# Shaping a minibinder against the F subunit of a bacterial V-type ATPase

The binder covers a largely hydrophobic surface on the F subunit of a bacterial vacuolar H+-transporting two-sector ATPase. Strands form its floor, with helices and loops around them.

Target sequence: MRTIVIADEDTVLGFSLAGVQGVIVSTQEEIRTAFERATRRDDVGIVVLTERIAQHIREAVDNWVIGGGRPLIVEIPDHQGPMADRRTPHEFVKSAIGVKF

Starting binder, 84 residues: MSLKEKVKEYIEKIENAKSPEEKLKLFKEGVEEVKNSDVPKKEKIFKYKELAIVAFAMYIEVDKYKEEWFQLAVEFLRIVEKLL

Computed backbone of the complex, before any changes:
Amino acid sequence: MRTIVIADEDTVLGFSLAGVQGVIVSTQEEIRTAFERATRRDDVGIVVLTERIAQHIREAVDNWVIGGGRPLIVEIPDHQGPMADRRTPHEFVKSAIGVKF
Amino acid sequence: MSLKEKVKEYIEKIENAKSPEEKLKLFKEGVEEVKNSDVPKKEKIFKYKELAIVAFAMYIEVDKYKEEWFQLAVEFLRIVEKLL
């Protein structure tokens, strides 16, 4: 199984340096298309989304997670941090893990 | 104490730790608890996913050991890949 990162350019490039492939996206249509393609692949076990990217397709991501299927969705904090949102890394961890506690 | 409760306790300790060194030490201790646990593979997969999220959060929050935190996060994603 493999991991696909769907994120902004800086995030995807950072992961590529660590040997994790990704798809650079910016518009809601690009994000939706990339997510649909990644979730349809039989060889993808993990899809990584940055928080800001996931918000563009919030309903689709949440419905996928509720379905409990593969791939596993991993939402991570943005490199740039929560500017206007004010979500701290602490709050992000509690939210992300609370779904499974 | 269940693995779920142990992991939650480590996450809280990491969040409350005052130094970057203690955060990393506590994280590594929590990793050993997951590795040494006698739980189904499916539960280990979810705990390794949670550890990856914590490592990424530390990568953002803490200004020391950033490269180590990022490498830890990727390492756990790769462990989950292999278990899937």

All structures and binding effects here are computed, not measured. Each mutant is built from the baseline, meaning the best design so far, and compared with it. Only improvements carry forward.

## The rim of the interface

R78K changes an arginine in binder helix 4 that hydrogen-bonds to the backbone of target Ala18 and Gly19. The mutant is predicted to bind about as tightly as the baseline, which stays. Lysine only grazes Ala18, so those bonds appear dispensable.

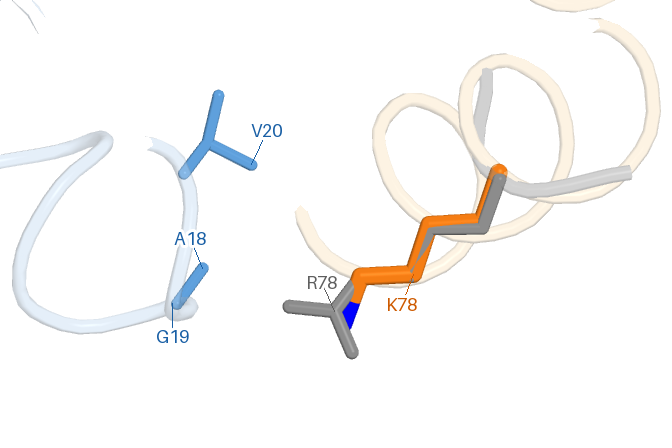
R78K beside target Ala18, Gly19 and Val20, with the old side chain gray, the new one orange and target residues blue. Each close-up shows one of several predicted models, with close polar atoms joined by dashes; the description keeps to bonds found in a majority of the models.

I45R/R78V replaces the same arginine along with binder Ile45, which just brushes target Leu72. This variant is modelled as a worse binder than the baseline. Neither new residue keeps hold of the target, and binder Tyr59 loses target His79. Either substitution could be responsible.

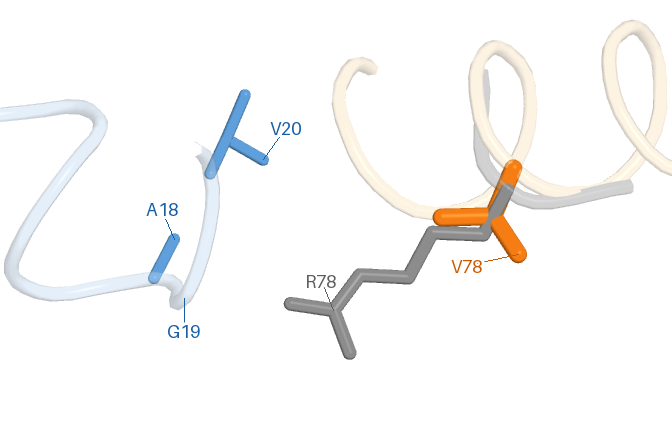
R78V beside target Ala18, Gly19 and Val20.

E15L replaces a helix 1 glutamate that lies against target His90 and hydrogen-bonds to it. Predicted binding is enhanced, and E15L joins the baseline. Leucine touches both His90 and Val93 of the target, while binder Lys8 gains a hydrogen bond to the backbone of target Lys100. A nonpolar side chain probably suits this hydrophobic helix face better than a charge.

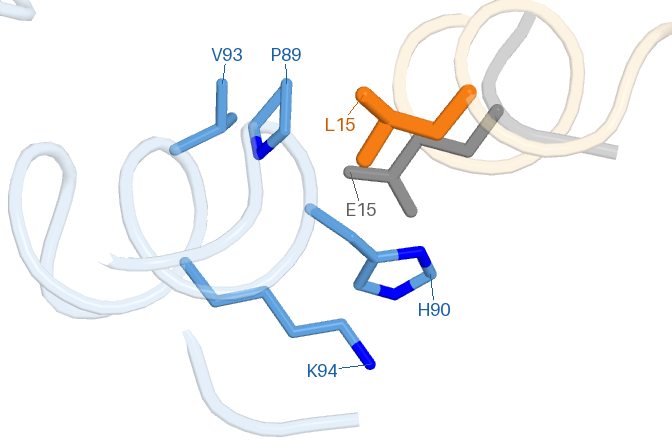
E15L with target Pro89, His90, Val93 and Lys94.

## The hydrophobic centre

Consider L77A, which shortens a helix 4 leucine resting on target Val74. Relative to the baseline, computed affinity is sharply lowered. Alanine contacts target Thr3 instead, and probably leaves a gap over the strands that new contacts elsewhere cannot offset.

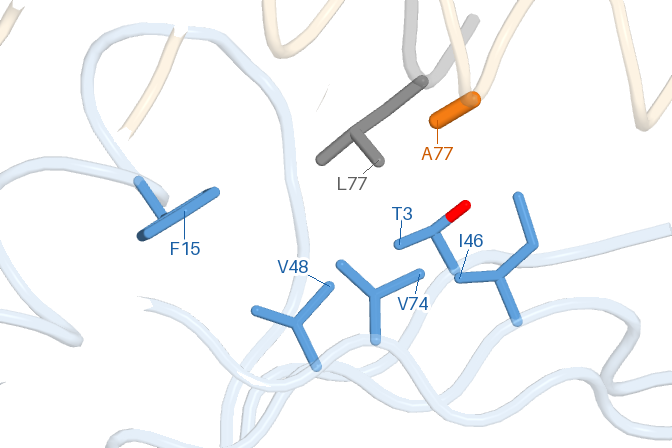
L77A among target Thr3, Phe15, Ile46, Val48 and Val74.

I53K alters a helix 3 isoleucine that meets target Phe92 and Ala96. It is expected to weaken the complex. Lysine keeps both neighbours and adds target Val74, but likely pays for burying its charge. More contacts need not mean a better interface.

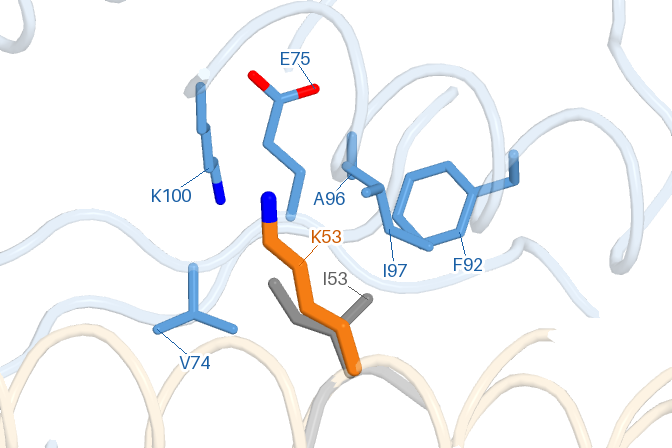
I53K with target Val74, Phe92 and Ala96.

V74H modifies the binder's own Val74, which sits against target Phe15 and Ala18, and predicted affinity falls steeply. Histidine trades those partners for target Val20, and binder Arg78 loses its bond to target Gly19. The ring seems too large or too polar for the site.

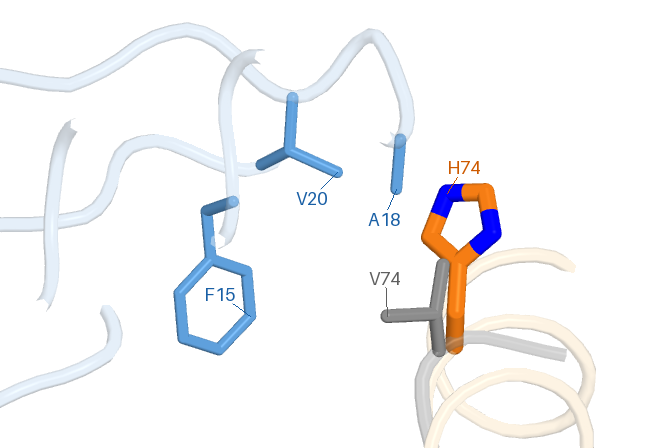
V74H beside target Phe15, Ala18 and Val20.

I53F puts an aromatic ring in place of the isoleucine next to target Phe92 and Ala96. The mutant is predicted to bind far more loosely. Phenylalanine loses both contacts and meets target Val74 instead. Hydrophobicity alone appears insufficient: a rigid ring may fit even less readily than flexible lysine.

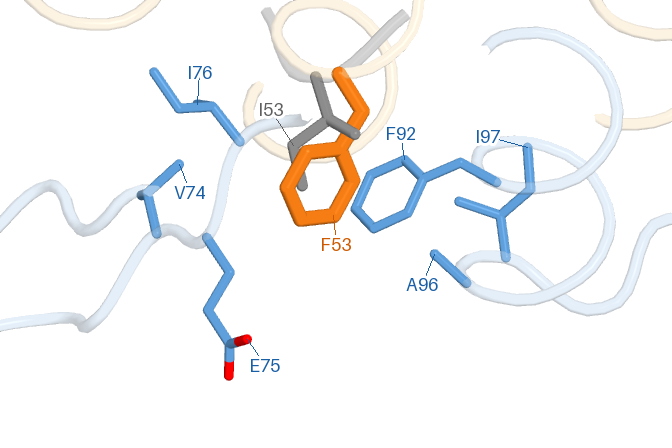
I53F with target Val74, Ile76, Phe92 and Ala96.

V74R returns to the binder valine facing target Phe15 and Ala18. This variant is computed to be a much worse binder than the baseline. Arginine touches target Ala18 and Val20 and hydrogen-bonds to the Ala18 backbone, but, like histidine, gives up Phe15. Both results suggest that a compact nonpolar group belongs here.

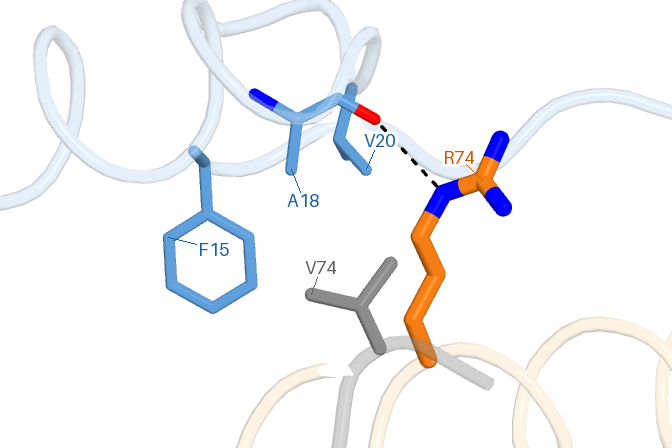
V74R beside target Phe15, Ala18 and Val20.

## The target's chain ends and the rim

K8W replaces a binder lysine that contacts target Val99 and Phe101 and bonds to the Lys100 backbone. Predicted binding is roughly preserved, and the baseline keeps lysine. Tryptophan lies against target Ile97 and Phe101, perhaps making up for the lost hydrogen bond with nonpolar contact.

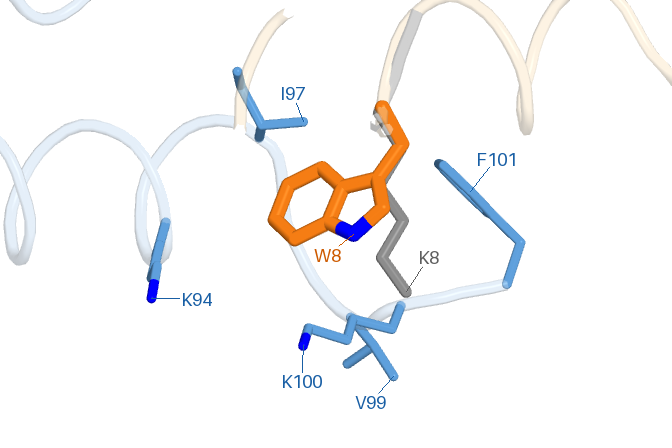
K8W near target Ile97, Val99, Lys100 and Phe101.

Consider L15E/E81R. Binder Leu15 touches target His90 and Val93, while binder Glu81 touches target Met1 and Arg2 and hydrogen-bonds to the backbone and side chain of Thr3. Predicted affinity is greatly lowered, and the binder can no longer be placed reliably, so new contacts cannot be read. The starting design had a defined interface with Glu15, which points to E81R as the main cause. Reversing the charge may repel target Arg2 and break the Thr3 bonds.

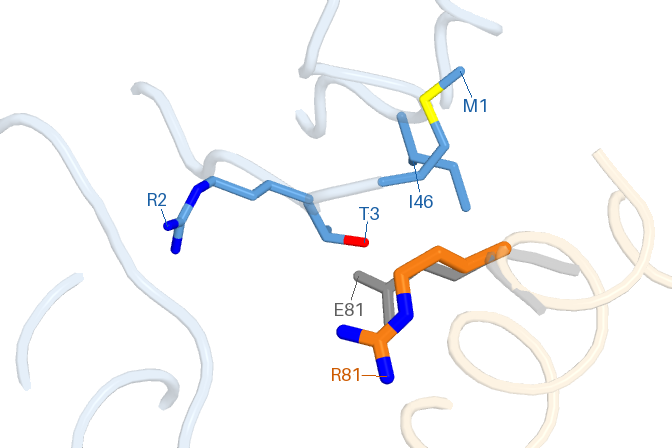
E81R with target Met1, Arg2, Thr3 and Ile46.

N16Q lengthens a binder asparagine that only skims target His90. It is expected to leave the strength of the complex essentially unchanged, and is not kept. Glutamine finds no lasting partner on the target, suggesting a peripheral position.

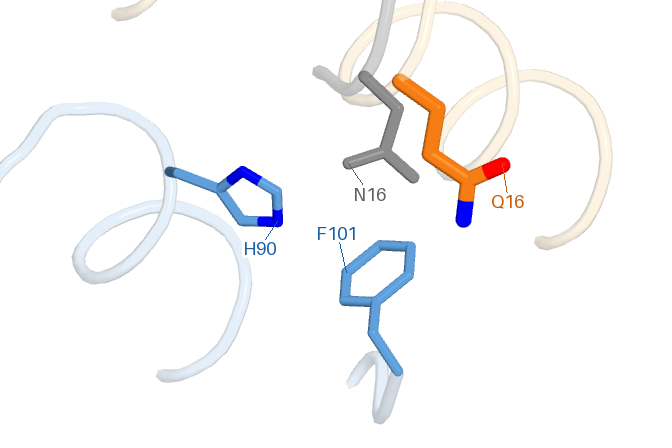
N16Q near target His90 and Phe101.

R78Y removes the arginine bonded to the backbone of target Ala18 and Gly19, and modelled affinity falls. Tyrosine does not settle against the target. Since lysine is tolerated without those bonds, a flexible, positively charged side chain may be what matters.

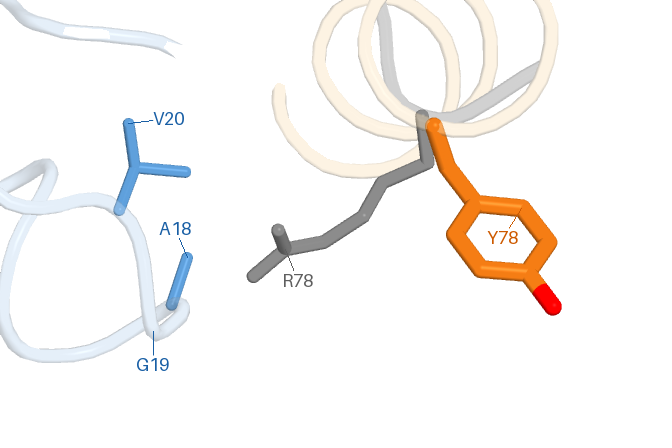
R78Y beside target Ala18, Gly19 and Val20.

## On and behind the contact faces of helices 3 and 4

F76T replaces a helix 4 phenylalanine that has no consistent partner on the target. The mutant is predicted to bind far more tightly and becomes the baseline. Threonine also stays clear of the target, although binder Val54 now meets target Val93 and binder Leu84 meets target Ile46. These contacts do not readily explain so large a gain. Removing bulk may let the binder's helices settle differently.

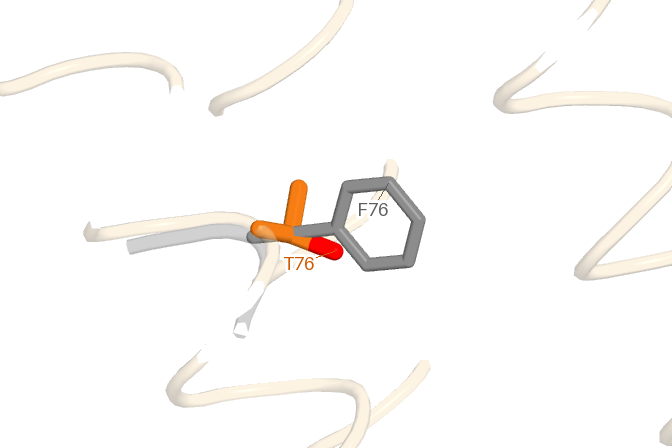
F76T, with no target residue close enough to be drawn.

E50F changes a helix 3 glutamate lying against target Ile97. This variant is modelled as a far worse binder than the baseline. Phenylalanine touches both Ala96 and Ile97 of the target, but binder Lys49 loses target Val74, binder Phe70 loses target Gly14, and the backbone of binder Leu15 loses its bond to target His90. The ring may nudge the whole binder out of position.

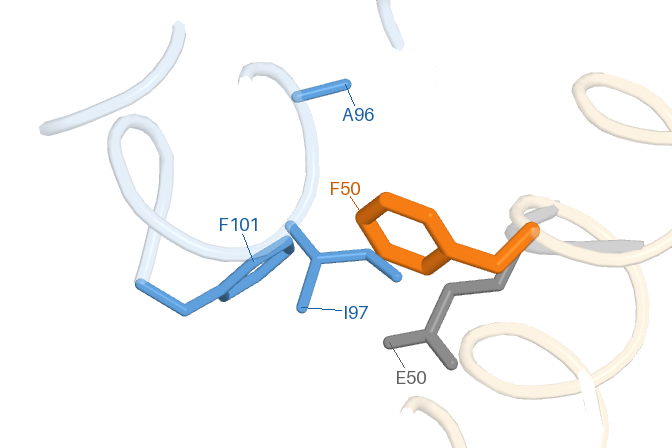
E50F with target Ala96, Ile97 and Phe101.

V54I enlarges the binder valine that touches target Val93. Computed binding is about preserved, so valine stays. Isoleucine keeps the same partner, and its extra carbon seems to fit without adding anything useful.

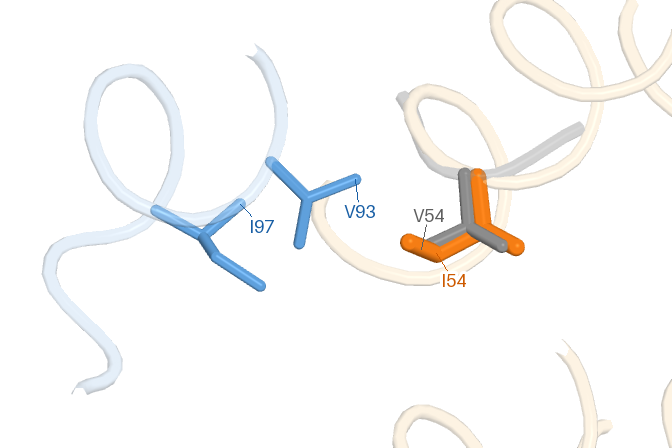
V54I beside target Val93 and Ile97.

Consider S37A/V80I. Binder Ser37 lies in a loop that does not engage the target, while binder Val80 rests on target Ile46. Predicted affinity is raised, and both substitutions join the baseline. Ala37 remains outside the interface, whereas Ile80 spans target Ile46 and Leu72. Fuller coverage of the strands is a plausible reason, but neither substitution is tested alone.

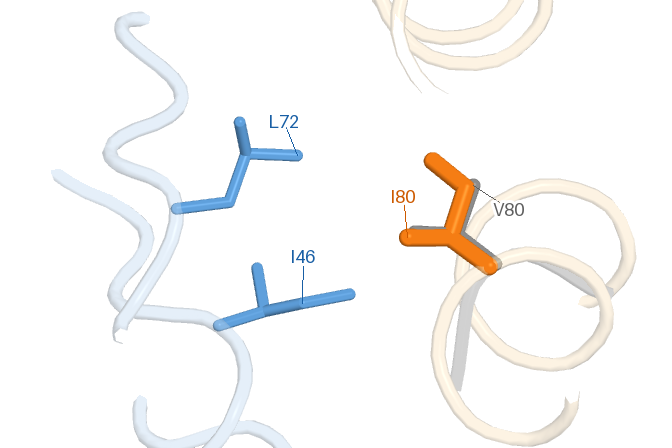
V80I beside target Ile46 and Leu72.

## The interface as a whole

The best design carries E15L/S37A/F76T/V80I. It is predicted to bind far better than the starting binder, with a confidently modelled interface.

Final sequence: MSLKEKVKEYIEKILNAKSPEEKLKLFKEGVEEVKNADVPKKEKIFKYKELAIVAFAMYIEVDKYKEEWFQLAVETLRIIEKLL

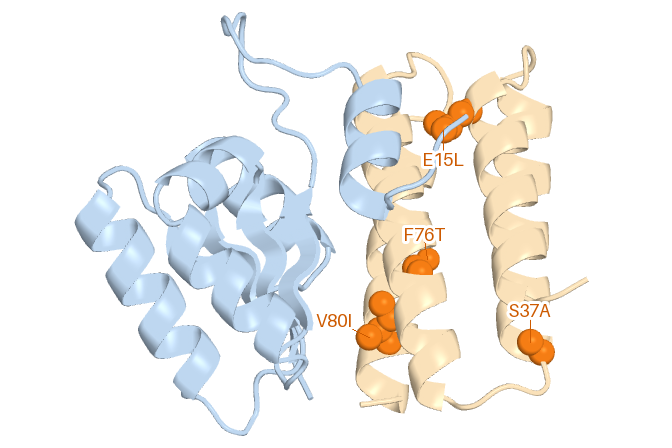
The final complex, with the target pale blue, the binder pale orange and side chains that differ from the start as orange spheres.

The predictions favor a closely fitted aliphatic centre on the binder: Ile53 against target Phe92, Val74 against target Phe15, and Leu77 over the target's strands. Binder Phe56 and Phe70 also meet Phe15, though neither is varied. Around this centre, they favor leucine at binder position 15 for target His90 and Val93, glutamate at 81 for target Arg2 and Thr3, and arginine or lysine at 78. Threonine is preferred to phenylalanine at 76, outside the contact surface, and isoleucine at 80 is favored in combination with Ala37.

Binder positions 8, 16 and 54 tolerate the substitutions tried. The predictions argue against shrinking Leu77, placing a charge or a ring at 53 or 74, introducing an aromatic residue at 50 or 78, and reversing the charge at 81.